Antibody Fv variants against a gamma-glutamylcyclotransferase

The target was gamma-glutamylcyclotransferase from Ruficoccus: MRVFVYGTLKPGGFYWPRYAEGKVTAHQPARTRGLLYHLPAGYPALTEGEGWARGTLLTLKDEAALAGFDELEGYRIGRPPEQNDYQRRKVECEDEHGNSLGPVWAYLMLPEKVREMGGIRIHADTWTGPPV

Starting Fv, numbered sequentially along each chain: VH: EVQLQQSGPELVQPGASVKISCKTSGYTLSYRFIHWVKQSHGKSLEWIGGIDIIIGFTSYKQSFKDKATLTVDKSSSTAYMELNSLTSEDSAVYYCATSGGHYWGQGTLVTVSA VL: DILLTQSPAILSVSPGERVSFSCRASQSVKGWFHWFQQRINGSPRLLIEYVRRLASGIPSRFSGSGSGTDFTLTINSVESEDIADYYCQQNKDFKFTFGSGTKLEIK

Folding the sequences together gives this model.
């Protein structure tokens, strides 16, 4: 189970101690295609689109760890996308040298939901908080 | 449209407990945390703590860790704050608010009578 | 905890004047900084989020500026409806901290 994270689940992130620590067997810097936003509610979002998002590729020890991530991200298998906070999807991931890391899980937000939440475009490729 | 509706005013005796509710409506999937804020008469705003309404995770200002308990009932979209061992210093208006402060409840007056 | 120090405690101005509110943080809040208005008997109301972004429905006479530890709220031309207390607030690391407030009076 491999998951690309770009927000509060990164090492040192707010939710890392509760959801990732002790449940991640390996992690490395990574990037994927998409557009990053800061949500005024205080969290980042990633949408489809032409751009880059840098984060961390996590290797989870089991499916229970992934289920914990689903709970945190407000995603449920089979639930209509508009009823989820984030949608879990497979994305193509690269290391920091541009080498393919293959398809991995990531949590994306529908562009219309980002607009509804007043998302602020992050022009840098990394979320470290609100744009300054 | 998001609205936060708080429970009504409370008049309580010292040493008692009180539980204040904050019911959200129009709030589908847009906000995670509900925060609680104290305002004593003629004083500034003081953050008490917050609760992630999806997973129940709580964060408290250190001075309130032994005073306040935050809970959530996901099925009714209602956040609660319980204040224990009340003293006159706990007399205040208490607000709930969404993350970022976009929406605020109307406030709940708690009066601790001697 | 990050402390927010507001100055002055009271501002007294005439209608149409430009007024500025100052807030200093004890350490960098990296853009997690906001301004609130509270009229008498009212709930707090978000004016400016993330240093300079005007909240929905807030008149353009309000503006925010600053960075790091020093922040300013400005009203370009004060109106009588602006009589209120003004609070700065930070929420870095998912915690709120408020300043002590500045009371705006209109002569």
């Amino acid at each position: 189970m491999r998951v690309f994270v770009y927000g509060t689940l990164k090492p040192g992130g707010f939710y890392w101690p509760r959801y990732a620590e002790g449940k991640v067997t390996a992690h490395q810097p990574a990037r994927t295609r998409g557009l990053l936003y800061h949500l005024p509610a205080g969290y980042p979002a990633l949408t489809e689109g032409e751009g880059w998002a840098r984060g961390t590729l996590l290797t989870l020890k089991d499916e229970a760890a992934l289920a914990g991530f689903d709970e945190l991200e407000g995603y449920r298998i089979g639930r209509p996308p508009e009823q989820n906070d984030y949608q879990r999807r497979k994305v193509e991931c690269e290391d920091e040298h541009g080498n393919s890391l293959g398809p991995v899980w990531a949590y994306l937000m529908l562009p219309e939901k980002v607009r509804e939440m007043g998302g602020i475009r992050i022009h840098a490729d990394t979320w470290t908080g609100p744009p300054v | 449209e998001v609205q936060l509706q708080q429970s009504g005013p409370e008049l309580v005796q010292p040493g008692a407990s009180v539980k204040i509710s904050c019911k959200t409506s129009g709030y589908t999937l847009s906000y995670r945390f509900i925060h609680w804020v104290k305002q004593s008469h003629g004083k500034s705003l003081e953050w008490i703590g917050g609760i992630d309404i999806i997973i129940g995770f709580t964060s408290y200002k250190q001075s309130f860790k032994d005073k306040a308990t935050l809970t959530v009932d996901k099925s009714s979209s209602t956040a609660y704050m319980e204040l224990n061992s009340l003293t006159s210093e706990d007399s205040a208006v208490y607000y709930c608010a969404t993350s970022g402060g976009h929406y605020w409840g109307q406030g709940t007056l708690v009066t601790v009578s001697a | 905890d990050i402390l927010l120090t507001q100055s002055p405690a009271i501002l007294s101005v005439s209608p149409g004047e430009r007024v500025s509110f100052s807030c200093r943080a004890s350490q960098s809040v990296k853009g997690w900084f906001h301004w609130f208005q509270q009229r008498i008997n009212g709930s707090p109301r978000l004016l400016i989020e993330y240093v300079r972004r005007l909240a929905s429905g807030i008149p353009s006479r309000f503006s925010g500026s600053g960075s790091g530890t020093d922040f300013t709220l400005t009203i370009n031309s004060v109106e009588s409806e602006d009589i209120a207390d003004y609070y700065c607030q930070q929420n870095k690391d998912f915690k709120f901290t408020f300043g002590s407030g500045t009371k705006l009076e209109i002569k």

All structures and binding outcomes below were computed, not measured.

Trial 1. The starting design, as the first template (the best design so far), received heavy p.Leu29His + light p.Phe94Lys. Leu29 had grazed target Gln83 and Asp85, and Phe94 had rested against target Phe14. The pair was predicted to be binding-neutral and was not kept. His29 made no stable contact, while Lys94 retained target Phe14 and hydrogen-bonded to the target Gly42 backbone, perhaps offsetting the lost ring.

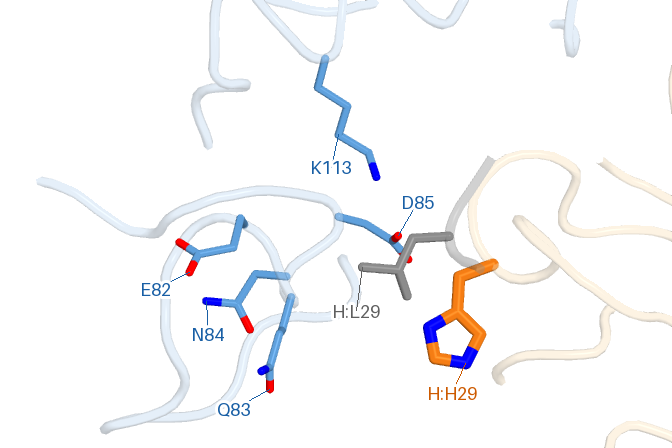
Heavy p.Leu29His with target Gln83 and Asp85, showing the old side chain in gray, the new in orange and target residues in blue. In every panel, a dashed line is a polar contact in that particular model; the description keeps to bonds found in a majority of the models.

Trial 2. The swaps were heavy p.Arg32Tyr + light p.Tyr50Glu + light p.Arg53His. Arg32 had engaged target Tyr43 and Leu72; Tyr50, target His38, Pro40 and Pro130; and Arg53, target Gly118 and Ile120. The variant was predicted to bind far less potently than the template and was dropped. It could not be placed reliably on the target, so no new contacts explained the result, although each replaced residue had supplied hydrogen bonding.

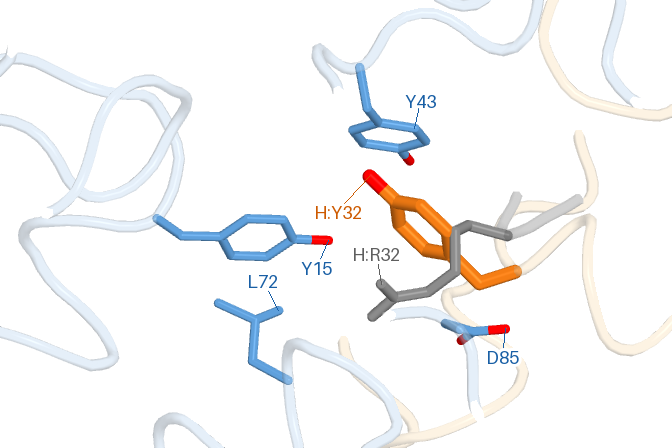
Heavy p.Arg32Tyr, overlaid on the template's pose, with target Tyr43 and Leu72.

Trial 3. Heavy p.Ile55Val + p.Phe57Tyr replaced an isoleucine lying against target Tyr15, Tyr19, Glu71 and Leu72 and a phenylalanine against target Phe14, Tyr15 and Arg18. In the prediction, this set outperformed the template and replaced it. Val55 gave up target Tyr15 but hydrogen-bonded through its backbone to target Arg18, and Tyr57 preserved the ring contacts. Heavy Tyr27 and Leu29 newly engaged target Asp85 and Tyr43, respectively, suggesting better-seated loops, though heavy Arg32 left Tyr43.

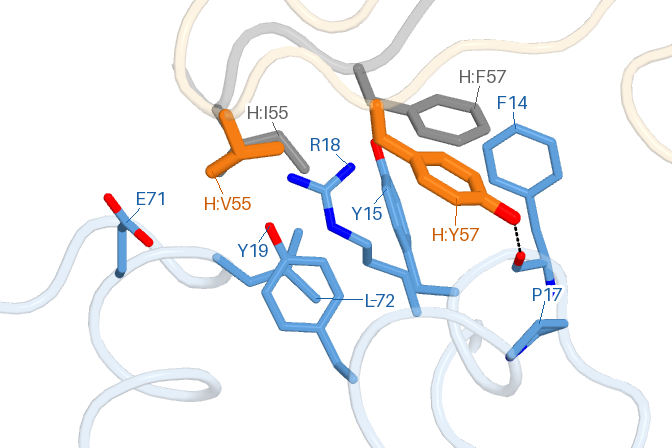
Heavy p.Ile55Val + p.Phe57Tyr with target Phe14, Tyr15, Arg18, Tyr19 and Leu72.

Trial 4. Next came heavy p.Ser30Asn + p.Asp52Ser + p.Tyr57Ala. Ser30 had brushed target Ala41 and Met117, Asp52 had hydrogen-bonded to target Tyr15, and Tyr57 had covered target Phe14, Tyr15 and Arg18. Applied to the template, the swaps strongly disfavored predicted binding and were discarded. Ser52 scarcely reached target Tyr15, and Ala57 held only target Arg18. These losses probably outweighed the new hydrogen bonding between Asn30 and target Tyr43.

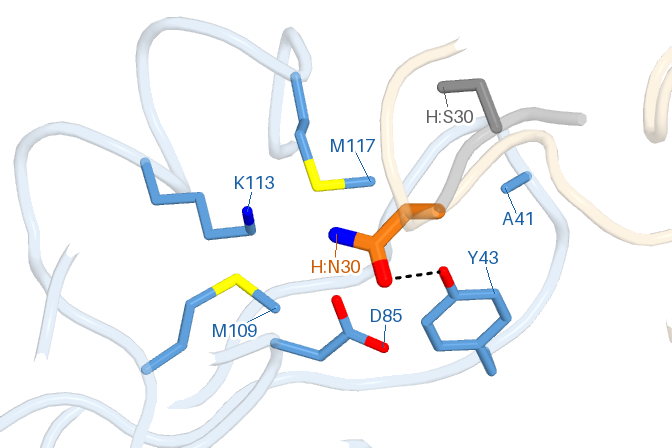
Heavy p.Ser30Asn with target Ala41, Tyr43 and Met117.

Trial 5. Heavy p.Asp52Ser + p.Gly56Leu changed the partner of target Tyr15 and a glycine skimming target Arg18. The pair lowered expected binding potency, so the template stood. Leu56 found no lasting contact, Ser52 lacked the hydrogen bond, and heavy Tyr27 and Leu29 left target Asp85 and Tyr43. Serine was plausibly too short to replace aspartate, though that swap was never tested alone.

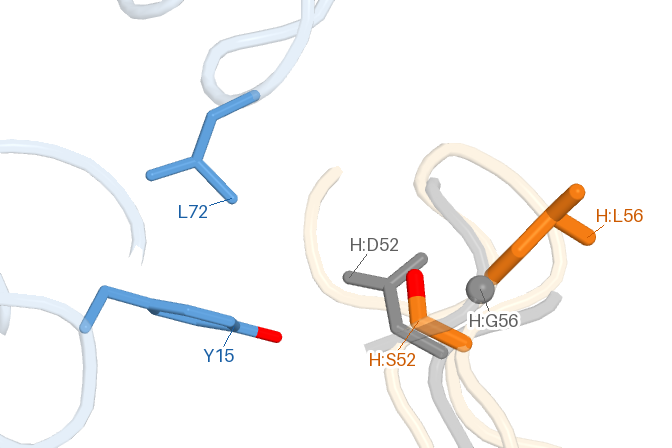
Heavy p.Asp52Ser + p.Gly56Leu with target Tyr15 and Leu72.

Trial 6. Of the residues replaced in heavy p.Tyr31His + p.Ile54Arg + p.Gly100Leu, Gly100 had lightly touched target Pro40 and the others had no stable contact. The set was computed to outperform the template and succeeded it. Arg54 formed a salt bridge with target Asp85, His31 stayed unengaged, and Leu100 grazed target Pro40 and Ala41. The charge pairing was a plausible explanation, but its contribution was not isolated.

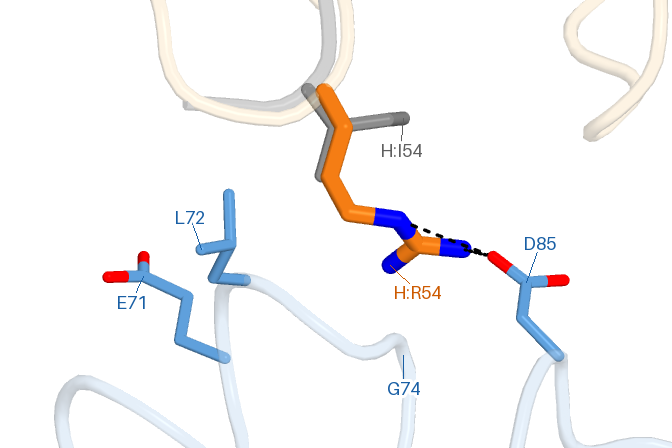
Heavy p.Ile54Arg with target Glu71, Leu72 and Asp85.

Trial 7. Heavy p.Ile53Met + heavy p.His102Asp + light p.Phe96Trp altered residues with little hold on the target, His102 merely brushing its Pro40. The swaps favored modelled binding, and the variant became the template. None of the new residues made steady contact, although light Phe94 gained packing against target Tyr43. Direct contacts did not explain the gain, which may have reflected altered loop shape.

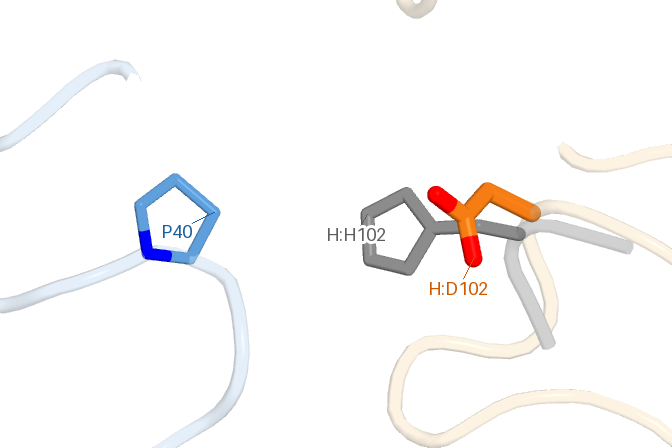
Heavy p.His102Asp with target Pro40.

Trial 8. The swaps were heavy p.Leu29Glu + light p.Tyr50Leu. Leu29 had nestled among target Tyr43, Asp85 and Met117; Tyr50 had hydrogen-bonded to target His38 and the Pro40 backbone and lain against Pro130. Predicted potency fell below the template's, and the pair was dropped. Glu29 added a hydrogen bond to target Tyr43 but brought negative charge beside target Asp85, while Leu50 kept only target Pro130. Repulsion, loss of the phenol side chain, or both could have been responsible.

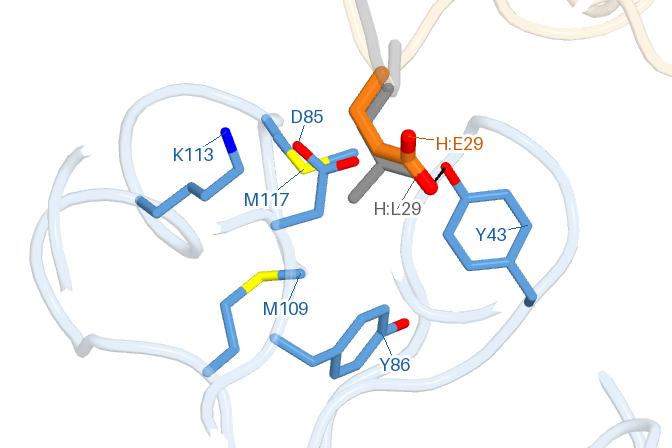
Heavy p.Leu29Glu with target Tyr43, Asp85 and Met117.

Trial 9. Heavy p.Tyr27Asn + light p.Asp93Ile + light p.Phe94Ile followed. Tyr27 had hydrogen-bonded to target Asp85, Asp93 had skimmed target Phe14, and Phe94 had spanned target Thr8, Phe14 and Tyr43. The set underperformed the template in the prediction and was set aside. Asn27 lost contact, Ile93 remained peripheral, and Ile94 met only target Phe14. The smaller side chains at heavy 27 and light 94 probably lacked reach.

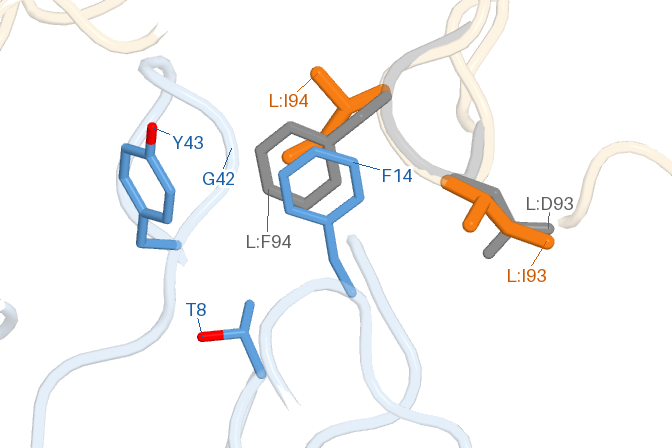
Light p.Asp93Ile + p.Phe94Ile with target Thr8, Phe14 and Tyr43.

Trial 10. Heavy p.Gly56Leu + light p.Phe94Leu replaced the glycine near target Arg18 and the ring spanning target Thr8, Phe14 and Tyr43. The pair disfavored computed binding, leaving the template unchanged. Leu56 only grazed target Arg18, and Leu94 held only target Phe14, which lost its packing with heavy Phe33 and Ser59 and its hydrogen bond with heavy Tyr57. Losing either the ring or glycine's backbone freedom may have loosened this patch.

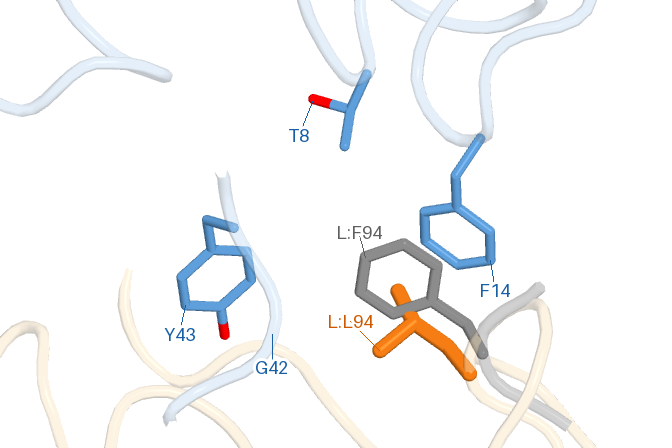
Light p.Phe94Leu with target Thr8, Phe14 and Tyr43.

Trial 11. The swaps were heavy p.Val55Glu + heavy p.Leu100Phe + light p.Trp32Phe. Val55 had contacted target Arg18, Tyr19, Glu71 and Leu72; Leu100, target Pro40; and Trp32, target His38, Gly42, Trp127, Gly129 and Pro130. The variant was expected to bind far less potently than the template and was discarded. Glu55 hydrogen-bonded to target Tyr19 but sat near the like-charged Glu71, Phe100 retained target Pro40, and Phe32 lost target Gly42 and Trp127. Repulsion and the smaller light-chain ring were both plausible causes.

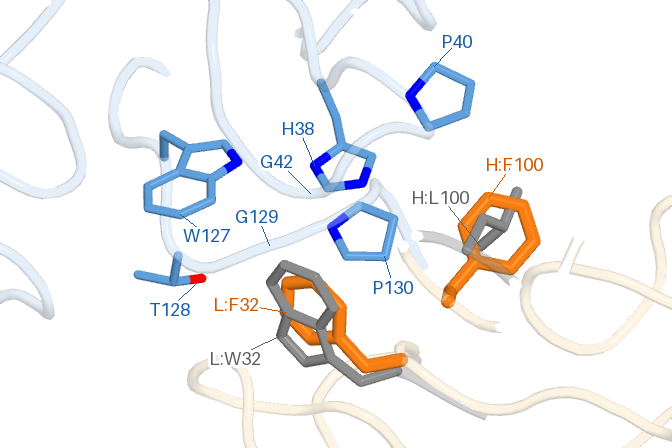
Light p.Trp32Phe + heavy p.Leu100Phe with target His38, Pro40, Gly42 and Trp127.

Trial 12. Heavy p.Tyr57Phe + heavy p.Ser59Asn + light p.Phe94Val changed residues that had all lain against target Phe14, with Tyr57 also hydrogen-bonding to its backbone. The set was predicted to underperform the template and was not retained. Each new residue still touched Phe14, but Phe57 lacked the hydrogen bond and Val94 missed target Thr8 and Tyr43. Either the absent hydroxyl or the reduced packing could have mattered.

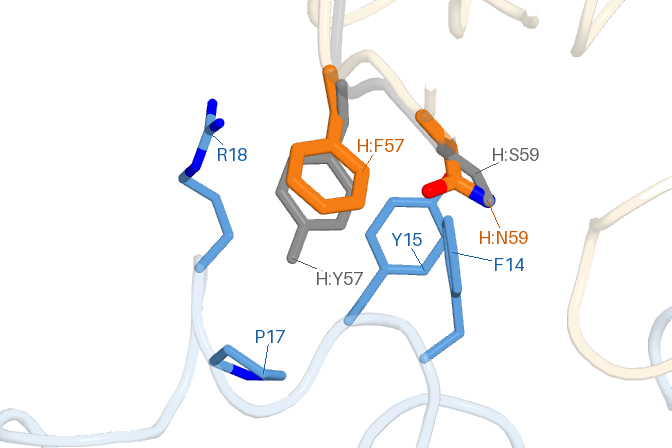
Heavy p.Tyr57Phe + p.Ser59Asn with target Phe14, Tyr15 and Arg18.

Trial 13. Heavy p.Ser59Thr + light p.Phe94Tyr exchanged the serine against target Phe14 and the ring across target Thr8, Phe14 and Tyr43. The pair was modelled as binding-neutral, and the template stayed. Both new residues preserved those contacts, and Tyr94 added packing and a hydrogen bond at the target Gly42 backbone. Their similar shapes were apparently tolerated, with no net benefit from the added bond.

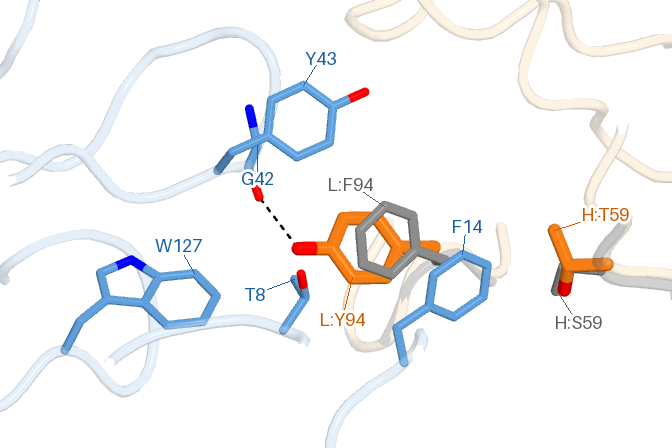
Heavy p.Ser59Thr + light p.Phe94Tyr with target Thr8, Phe14, Gly42 and Tyr43.

Trial 14. The swaps were heavy p.Arg54Tyr + heavy p.Tyr57Leu + light p.Trp32Ser. Arg54 had paired with target Asp85, Tyr57 had bonded to the target Phe14 backbone, and Trp32 had covered the patch around target Trp127. Predicted potency was lower than the template's, and the set was dropped. Tyr54 merely brushed target Glu71, Leu57 kept its packing without the hydrogen bond, and Ser32 scarcely reached target Pro130. Any of these losses might have contributed.

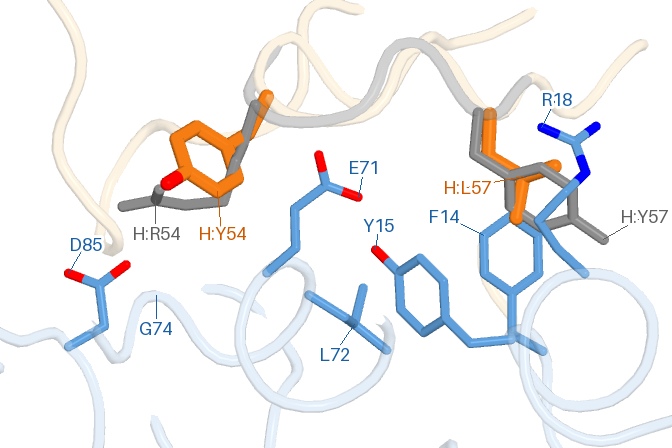
Heavy p.Arg54Tyr + p.Tyr57Leu with target Phe14, Arg18, Glu71 and Asp85.

The best design carried the swaps of trials 3, 6 and 7, had a confidently modelled interface, and was predicted to bind far better than the start: VH: EVQLQQSGPELVQPGASVKISCKTSGYTLSHRFIHWVKQSHGKSLEWIGGIDMRVGYTSYKQSFKDKATLTVDKSSSTAYMELNSLTSEDSAVYYCATSLGDYWGQGTLVTVSA VL: DILLTQSPAILSVSPGERVSFSCRASQSVKGWFHWFQQRINGSPRLLIEYVRRLASGIPSRFSGSGSGTDFTLTINSVESEDIADYYCQQNKDFKWTFGSGTKLEIK

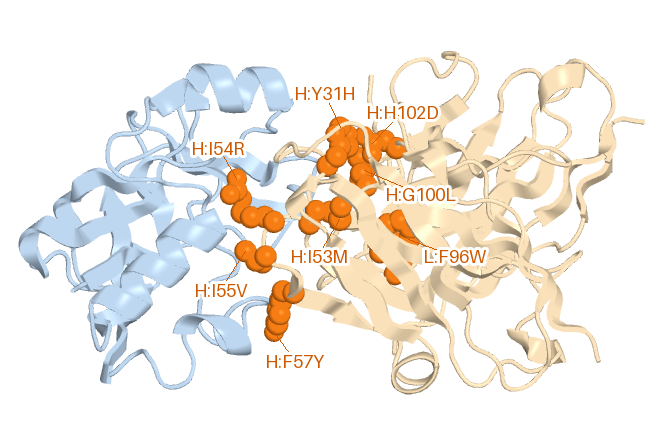
The whole final complex, with the target in pale blue, the binder in pale orange and side chains differing from the start as orange spheres.

Because swaps were always combined, preferences at single positions remained inferences. The predictions favored large aromatics on the light chain: Trp32 over target Gly42, Trp127 and Pro130, Tyr50 bonding to target His38 and Pro40, and phenylalanine or tyrosine at 94 across target Thr8, Phe14 and Tyr43. Lysine was tolerated at light 94 in the starting design, where the ring had touched only target Phe14. On the heavy chain, they favored hydrogen-bonding Asp52 and Tyr57 against target Tyr15 and Phe14, a compact hydrophobic Val55 beside target Tyr19 and Leu72, and Tyr27, an uncharged residue 29 and a positive Arg54 around target Asp85. They disfavored sets that placed acids beside target Glu71 or Asp85, shrank the contacting aromatics, put valine, leucine or isoleucine at light 94, shortened heavy Asp52 or enlarged heavy Gly56, as well as the joint replacement of heavy Arg32, light Tyr50 and light Arg53.